# Shaping a nanobody against a PTS EIIA domain

The target is a PTS EIIA type-4 domain-containing protein from Olsenella. Its binding site is formed by helices and nearby loops that mix hydrophobic, polar and charged side chains.

Target sequence: MQLILASHGPLAEAFLQSAELITGMRPSSCHVLTMAMETSQEEVVRELDELFSHFALDEDVLALTDVFGGSITNILVEYSVEHPMRIVAGASFPMVLEALLSMPSKCTDGFVDGLMKVGRDGVVDVRRRITELGGEGEI

Starting nanobody (VHH): QVQLVESGGGLVQPGGSLRLSCAASRSISSAVHMGWYRQAPGKERESVASHTFSGNLNYADSVKGRFTISRDNAKNTVYLQMNSLKPEDTAVYYCTTLDYSDFKLSWGQGTQVTVSS

A model of the two together, with the target as the first chain:
């Protein structure tokens, strides 16, 4: 499986650098796609063409993106019509860690559902969590 | 940092079984990731099996149906049950855990598994 981390601005690269700090891992199968303010759609498509030219024809590709409905997510959706890939928007740092640590050969529905579950379960109101664990909360 | 010690590796014939154990120096009940990786000579380290705080189980396609990851929180131990072993499973197997309180993925020293007749 190939993994693409895609964002407006430096978020995807920051996710990968922070994950590398924690895991010591930077797989050759993990790629960053960044859209800056002046980046055109044609530049993004050219970068995707270069990345996909190195992938095996039947290899699964997963893209984790910053926001649903954002420009880079929409470009990836359009690109996926002729270059099959799975796209999950609203990526969080726990989701990036899970993807990097697992790196399955196949991007199954079960794997994607698991990543989405990690994203949901990783969002915690810390005050409420502490109150539930300790009653009155003495932090 | 949690310390991880693997055991249960060795030489086994094709079709045989091994159970790898990974003893942790402290509680693993709060770990957000527990996994087994392997590295064969001349290859990149690959994920074999993992279990996350969300309850996800992930297996490499090459081991699915043959290997089972499990844990015993009371014993602070992670297991890998390996059945129907093949020569292609020959590698050093590493146990890993991630607890955010450590801010670092912890690795064992590895245990050699050799599948040969």
């Amino acid at each position: 499986m190939q993994l693409i981390l895609a964002s407006h601005g430096p978020l995807a690269e920051a996710f990968l650098q922070s994950a590398e700090l924690i895991t010591g891992m930077r797989p050759s199968s993990c790629h960053v796609l960044t859209m800056a303010m002046e980046t055109s759609q044609e530049e993004v498509v050219r970068e995707l063409d270069e990345l996909f030219s190195h992938f095996a024809l039947d290899e699964d590709v997963l893209a984790l993106t910053d926001v649903f409905g954002g420009s880079i997510t929409n470009i990836l959706v359009e690109y996926s019509v002729e270059h099959p890939m799975r796209i999950v928007a609203g990526a969080s740092f726990p989701m990036v860690l899970e993807a990097l640590l697992s790196m399955p050969s196949k991007c199954t529905d079960g794997f994607v559902d698991g990543l989405m579950k990690v994203g949901r379960d990783g969002v915690v109101d810390v005050r409420r969590r502490i109150t539930e664990l300790g009653g009155e909360g003495e932090i | 940092q949690v310390q991880l010690v693997e055991s249960g590796g060795g030489l086994v014939q094709p079709g045989g079984s091994l159970r790898l154990s990974c003893a942790a120096s402290r509680s693993i009940s709060s770990a957000v990731h527990m996994g087994w990786y392997r590295q064969a000579p001349g290859k990149e380290r690959e994920s074999v099996a993992s279990h996350t705080f969300s309850g996800n189980l992930n297996y490499a396609d090459s081991v699915k149906g043959r290997f089972t990851i499990s844990r015993d929180n009371a014993k602070n131990t992670v297991y890998l049950q390996m059945n129907s072993l093949k020569p292609e499973d020959t590698a050093v197997y590493y146990c890993t855990t991630l607890d955010y309180s450590d801010f670092k993925l912890s690795w064992g020293q590895g245990t050699q598994v050799t599948v040969s007749s």

Residues are numbered sequentially along each chain, not by an antibody scheme. Every structure here, and every gain, loss or tie, is a computational estimate rather than a measurement. Each trial makes substitutions in the baseline, the best binder design so far, and is compared with it.

## Trial 1

Binder Phe103 and Lys104, in CDR3, only graze target Ile22. What does Phe103Trp + Lys104Tyr do?

Result: Computed binding is about the same, and the baseline stays. Both new rings remain marginal at target Ile22, with Tyr104 also brushing target Leu21, while binder Phe53 and Ser54 lose some contacts. The extra bulk appears to find little to grip.

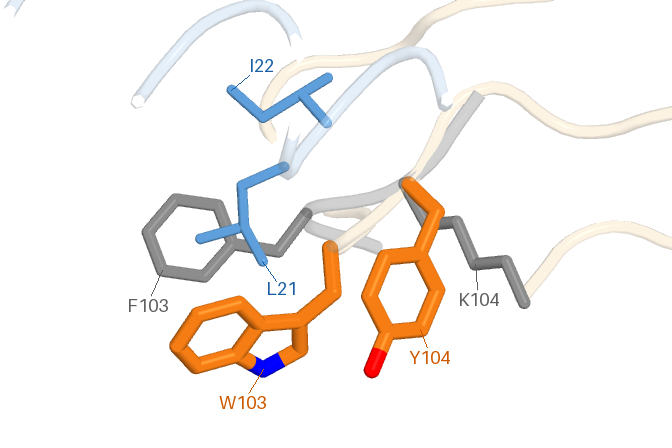
Phe103Trp + Lys104Tyr beside target Leu21 and Ile22, with old side chains gray, new ones orange and target residues blue. The close-ups each come from a single predicted structure, whose polar contacts are dashed; the text goes by what most predictions agree on, which may be fewer bonds.

## Trial 2

Binder Ser50 in CDR2 lightly touches target Ser102, as binder Phe103 does target Ile22. How does Ser50Lys + Phe103Tyr fare?

Result: It ranks far lower and is dropped. The binder cannot be placed reliably, so its contacts are unknown. A long, charged lysine may not fit where serine sat, but its effect is not isolated.

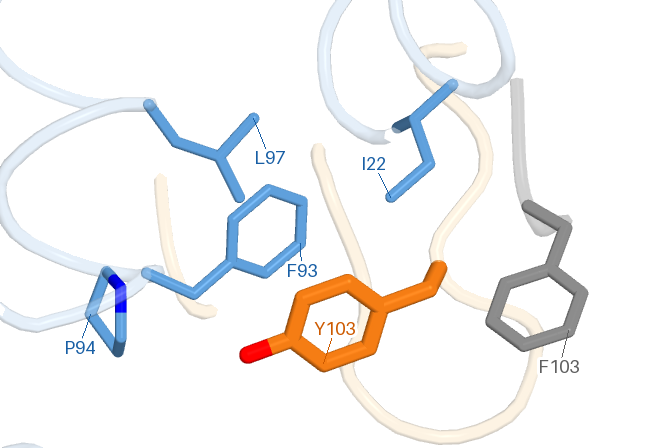
Phe103Tyr with target Ile22, Phe93, Pro94 and Leu97.

## Trial 3

Binder Thr52 in CDR2 rests against target Glu98, and binder Tyr100 in CDR3 against target Leu97. What follows from Thr52Asp + Tyr100Leu?

Result: The pair is predicted to improve binding and becomes the baseline. Asp52 lies against target Glu98 despite their like charges, and Leu100 makes no lasting contact. Binder Phe53 shifts from target Asp121 to Leu97, Glu98 and Leu101, while hydrogen bonds to target Lys117 and Gly114 disappear. The ring's more hydrophobic setting may compensate, but the contacts do not clearly explain the gain.

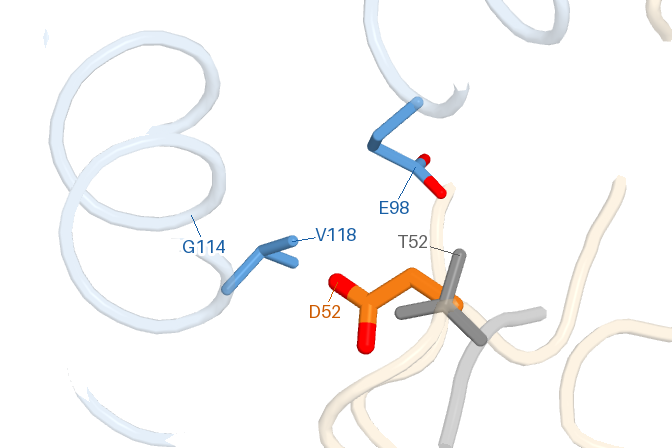
Thr52Asp with target Glu98, Gly114 and Val118.

## Trial 4

Binder Met34 in CDR1 has no stable target contact, and Asp52 sits against target Glu98. In CDR3, Leu105 touches target Thr23 and Leu101 and forms a backbone-to-backbone hydrogen bond with target Ile22. What is the effect of Met34Val + Asp52Asn + Leu105Ile?

Result: Computed binding goes up, and all three carry forward. Asn52 hydrogen-bonds to target Glu98, plausibly replacing repulsion with attraction, though the credit cannot be divided. Val34 stays out of contact, and Ile105 loses only target Leu101. Binder Phe53 moves to target Asp121 and Gly122, and the binder's Ser54 backbone regains its bond to target Lys117.

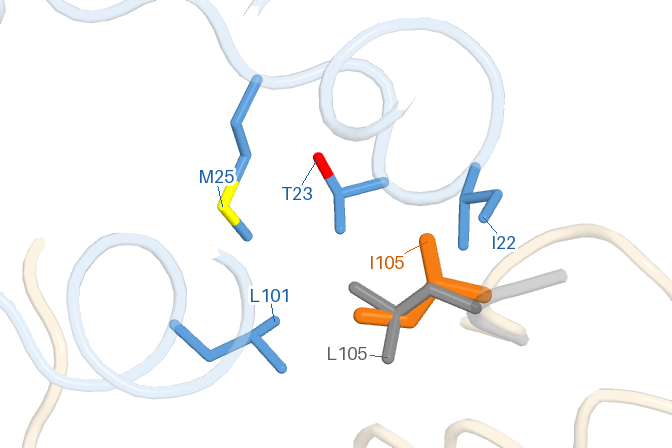
Leu105Ile with target Ile22, Thr23, Met25 and Leu101.

## Trial 5

Binder Ser29 in CDR1 has no persistent contact, and Ser50 skims target Ser102. In CDR2, Ser54 nestles against target Lys117, Val118 and Asp121, hydrogen-bonding to Asp121 and, through its backbone, to Lys117. What happens with Ser29Trp + Ser50Ala + Ser54Leu?

Result: The predicted effect is strongly negative, and the baseline holds. No dependable model of the complex emerges. Leucine lacks the hydroxyl that suits target Asp121, which is one possible cause.

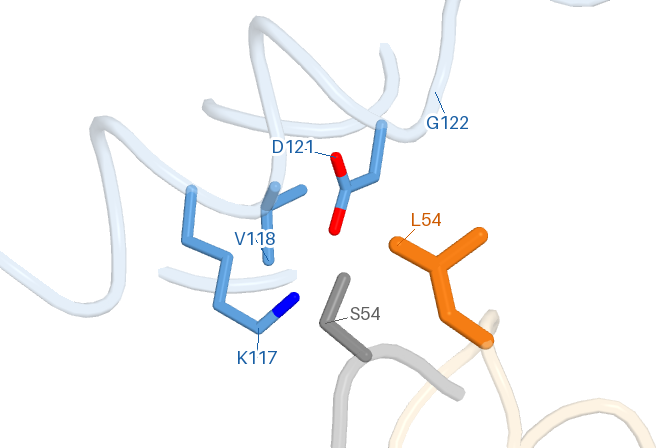
Ser54Leu with target Lys117, Val118, Asp121 and Gly122.

## Trial 6

Binder Ser54 bonds to target Lys117 and Asp121, while Leu98 in CDR3 leans on target Ile22. How does Ser54Val + Leu98Lys compare?

Result: It is far inferior by the score and is set aside, with no trustworthy placement. Valine removes a hydroxyl and lysine brings charge to a hydrophobic contact, so either could be responsible.

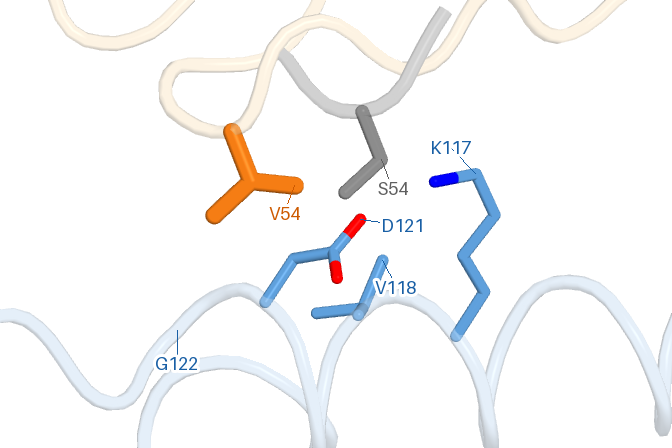
Ser54Val with target Lys117, Val118, Asp121 and Gly122.

## Trial 7

Binder Val32 in CDR1 makes no regular contact, and Ile105 meets target Ile22 and Thr23. What does Val32Tyr + Ile105Leu bring?

Result: The design ranks higher and becomes the baseline. Tyr32 reaches target Leu97, and the restored Leu105 recovers target Leu101 while keeping its backbone bond. Fuller coverage of these hydrophobic side chains probably helps, although each substitution's share is unknown.

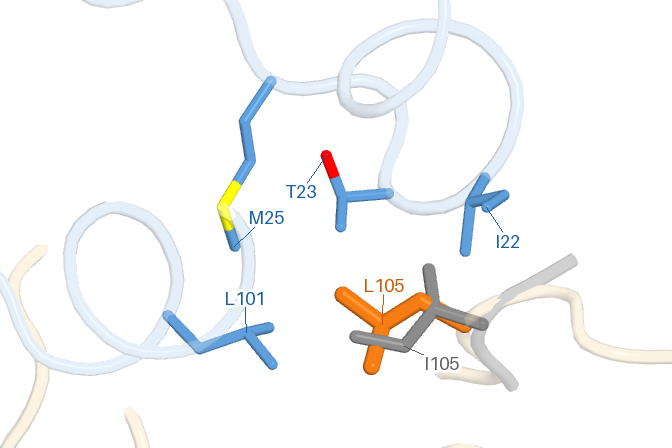
Ile105Leu with target Ile22, Thr23, Met25 and Leu101.

## Trial 8

Binder Tyr32 covers target Leu97, Asn52 bonds to target Glu98, and Phe53 in CDR2 lies over target Val118, Asp121 and Gly122. What comes of Tyr32Arg + Asn52Tyr + Phe53Glu?

Result: Computed binding goes down sharply, so the baseline stays. The binder's position becomes uncertain. Two packing rings give way to charges, and Glu53 might repel target Asp121; Tyr52 may also be too bulky.

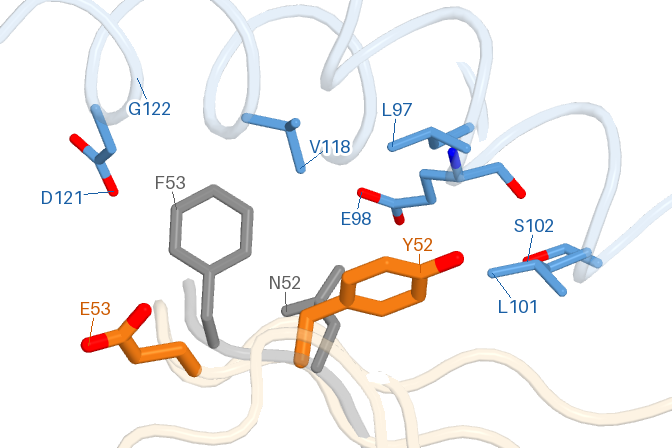
Asn52Tyr + Phe53Glu with target residues including Glu98, Val118, Asp121 and Gly122.

## Trial 9

Binder Ser54 hydrogen-bonds to target Lys117 and Asp121, and binder Leu98 contacts target Ile22. Where does Ser54Tyr + Leu98Phe rank?

Result: It ranks far lower and is discarded. No reliable arrangement is found. Tyrosine keeps a hydroxyl but probably holds it too far out to replace serine's, and phenylalanine could add crowding.

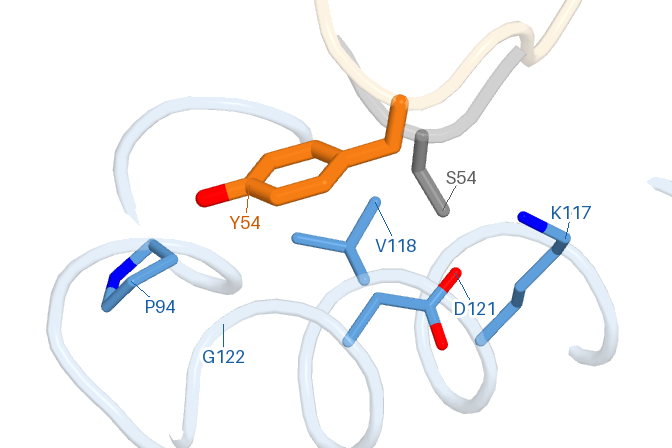
Ser54Tyr with target Pro94, Lys117, Val118, Asp121 and Gly122.

## Trial 10

Binder His33 in CDR1 rests on target Leu101, Asn52 bonds to target Glu98, and Lys104 grazes target Ile22. What does His33Tyr + Asn52Thr + Lys104Arg do?

Result: It is predicted to impair binding greatly and is not kept. Tyr33 adds a hydrogen bond to the target's Leu101 backbone, Thr52 still bonds to target Glu98, and Arg104 brushes target Leu21 and Ile22. Elsewhere, binder Ser54 loses a bond to target Lys117, and framework Trp107 leaves target Met25. These mixed changes do not readily explain so large a fall.

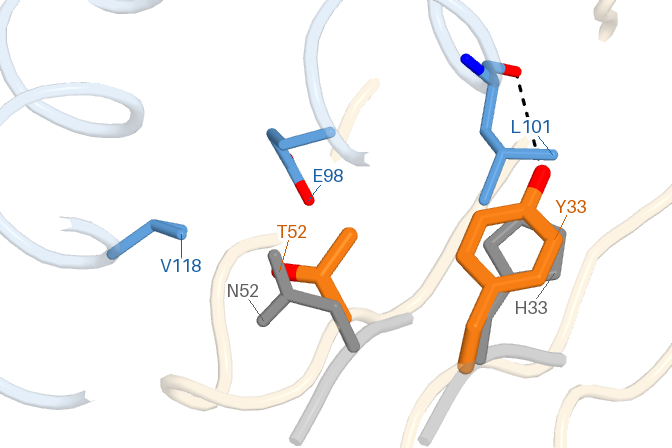
His33Tyr + Asn52Thr with target Glu98, Leu101 and Val118.

## Trial 11

With binder His33 against target Leu101 and binder Asn52 bonded to target Glu98, how does His33Met + Asn52His fare?

Result: The predicted effect is strongly negative, leaving the baseline in place. The modelled complex is too uncertain to read. A histidine ring may not reproduce asparagine's bonding geometry, or flexible methionine may fit poorly at position 33.

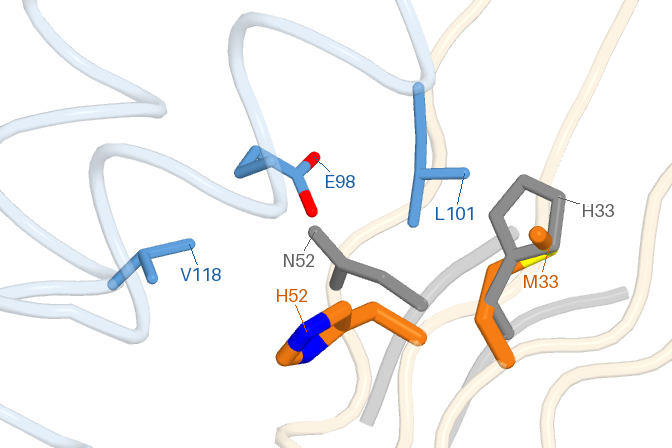
His33Met + Asn52His with target Glu98, Leu101 and Val118.

## Trial 12

Binder Tyr32 lies on target Leu97, whereas Asp99 in CDR3 has no consistent target partner. What follows from Tyr32Val + Asp99Ser?

Result: Computed binding goes down steeply, and the pair is dropped. Neither new residue holds a target contact, and binder Ser54 loses a bond to target Lys117. Uncovering target Leu97 is a plausible cost, though Asp99 might also support the shape of CDR3.

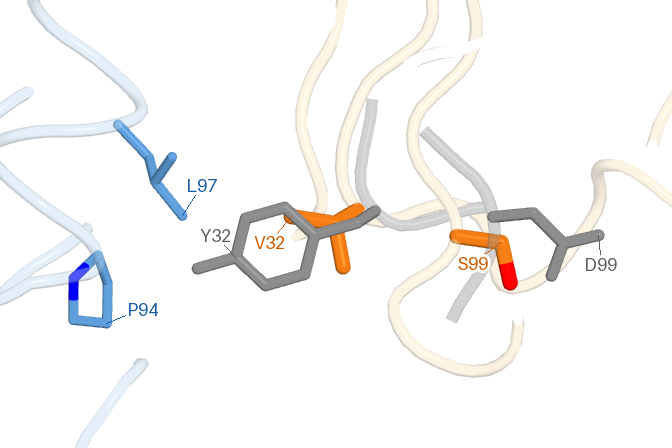
Tyr32Val + Asp99Ser with target Pro94 and Leu97.

## Trial 13

In the binder's CDR2, Asn56 touches target Gly114 and bonds to its backbone, while Asn58 hydrogen-bonds to target Glu98 and Ser102. What is the effect of Asn56Leu + Asn58Tyr?

Result: The design is superior by the score and becomes the baseline. Leu56 settles against target Glu98 and Gly114, and Tyr58 against target Ser102, Pro104 and Phe111. The asparagines' hydrogen bonds vanish, as does a contact between binder Asp61 and target Lys106. Broader packing may outweigh these losses, since water competes for exposed hydrogen bonds.

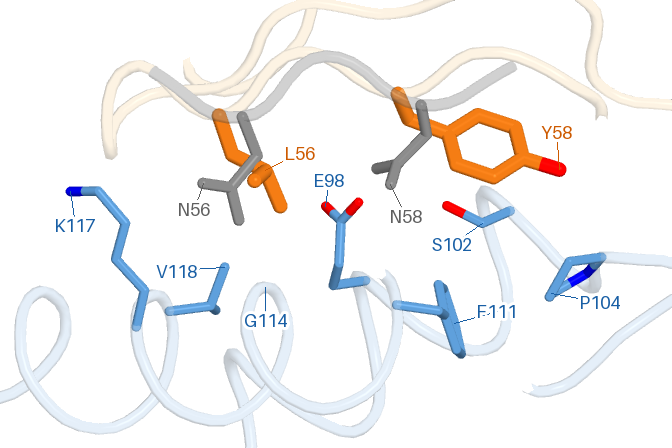
Asn56Leu + Asn58Tyr with target residues including Glu98, Ser102, Pro104, Phe111 and Gly114.

## Trial 14

Binder Phe53 covers target Val118, Asp121 and Gly122, Ser54 bonds to target Lys117 and Asp121, and Phe103 skims target Ile22. What happens with Phe53Met + Ser54Arg + Phe103Tyr?

Result: The variant ranks far lower, and the baseline stands. Tyr103 now rests on target Ile22, but Met53 has no lasting contact, and Arg54 loses serine's bonds and approaches target Arg129. Lost CDR2 contacts and repulsion between the positive charges are likely contributors.

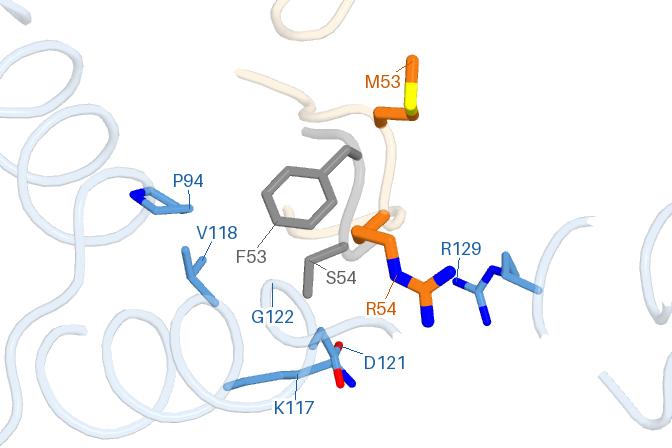
Phe53Met + Ser54Arg with target residues including Lys117, Val118, Asp121 and Arg129.

## Trial 15

Binder Ser54 bonds to target Lys117 and Asp121, while binder Leu105 engages target Ile22, Thr23 and Leu101. How does Ser54Val + Leu105Arg compare?

Result: The pair is predicted to impair binding severely and is rejected. With no credible placement, the cause is unclear, but it puts a nonpolar group at a polar contact and a charge at a largely hydrophobic one.

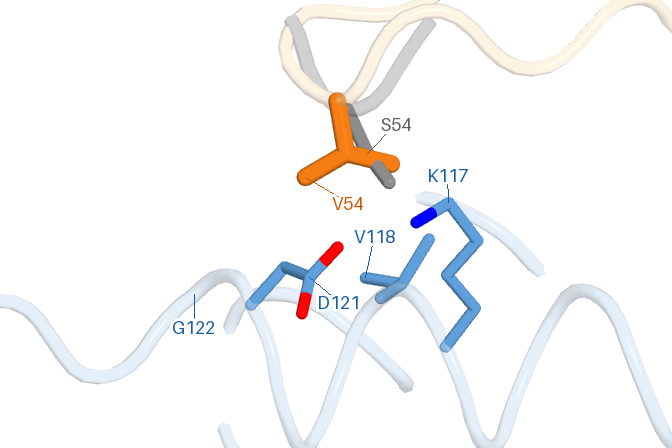
Ser54Val with target Lys117, Val118, Asp121 and Gly122.

## Trial 16

Binder Tyr32 contacts target Leu97, and binder Leu56 contacts target Glu98 and Gly114. What does Tyr32Val + Leu56Thr do?

Result: By the score it is far inferior, so the baseline stays. Val32 loses target Leu97 and Thr56 retains only target Gly114, although binder Phe103 gains target Leu21. Together with trials 7 and 12, this suggests that tyrosine's reach matters at position 32, though it is never changed alone.

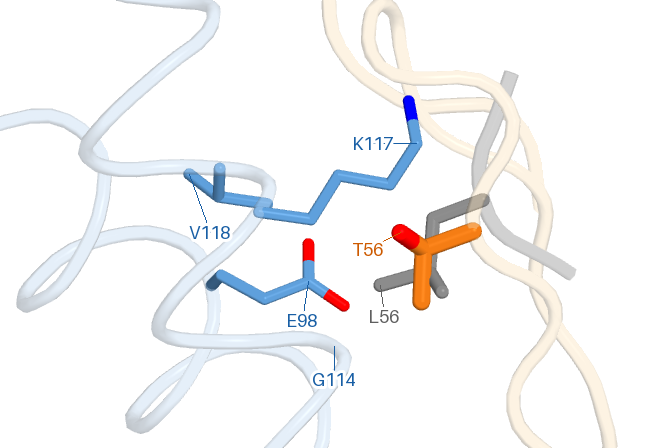
Leu56Thr with target Glu98, Gly114, Lys117 and Val118.

## The final design

The best design comes from trial 13. It ranks far higher than the start, has a confidently predicted interface, and carries Val32Tyr + Met34Val + Thr52Asn + Asn56Leu + Asn58Tyr + Tyr100Leu.

Final sequence: QVQLVESGGGLVQPGGSLRLSCAASRSISSAYHVGWYRQAPGKERESVASHNFSGLLYYADSVKGRFTISRDNAKNTVYLQMNSLKPEDTAVYYCTTLDLSDFKLSWGQGTQVTVSS

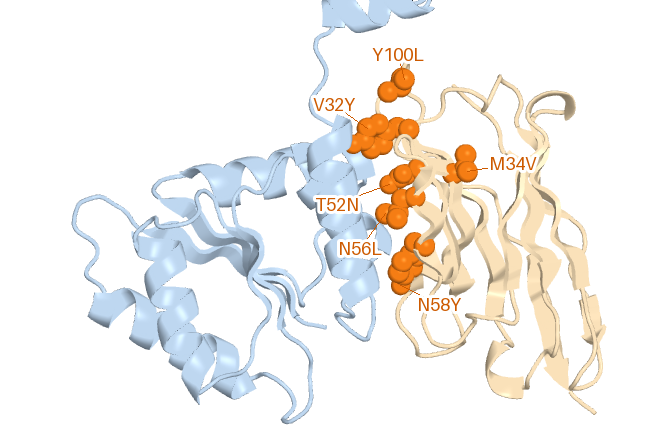
The whole final complex, with the target pale blue, the binder pale orange and side chains that differ from the start as orange spheres.

## What this target wants

Because substitutions always come in groups, preferences at single positions are inferences. In the binder's CDR2, the predictions favor small polar side chains facing target charges: Asn52 at Glu98, and Ser54 at Lys117 and Asp121. Around these they favor larger packing groups: Phe53 over target Val118, Leu56 by target Gly114, and Tyr58 against target Pro104 and Phe111.

Elsewhere, the favored design covers hydrophobic surface with rings and leucines. Binder Tyr32 meets target Leu97, binder His33 and Leu105 meet target Leu101, and binder Leu98 and the Leu105 backbone engage target Ile22. Framework Tyr37 and Trp107 cover target Met25, though neither is varied.

The predictions argue against replacing binder Ser54, since every combination that does so ranks far lower. They also disfavor combinations that put rings at binder position 52, replace His33 or Phe53, shrink Tyr32, or bring charge to positions 32, 50, 98 or 105.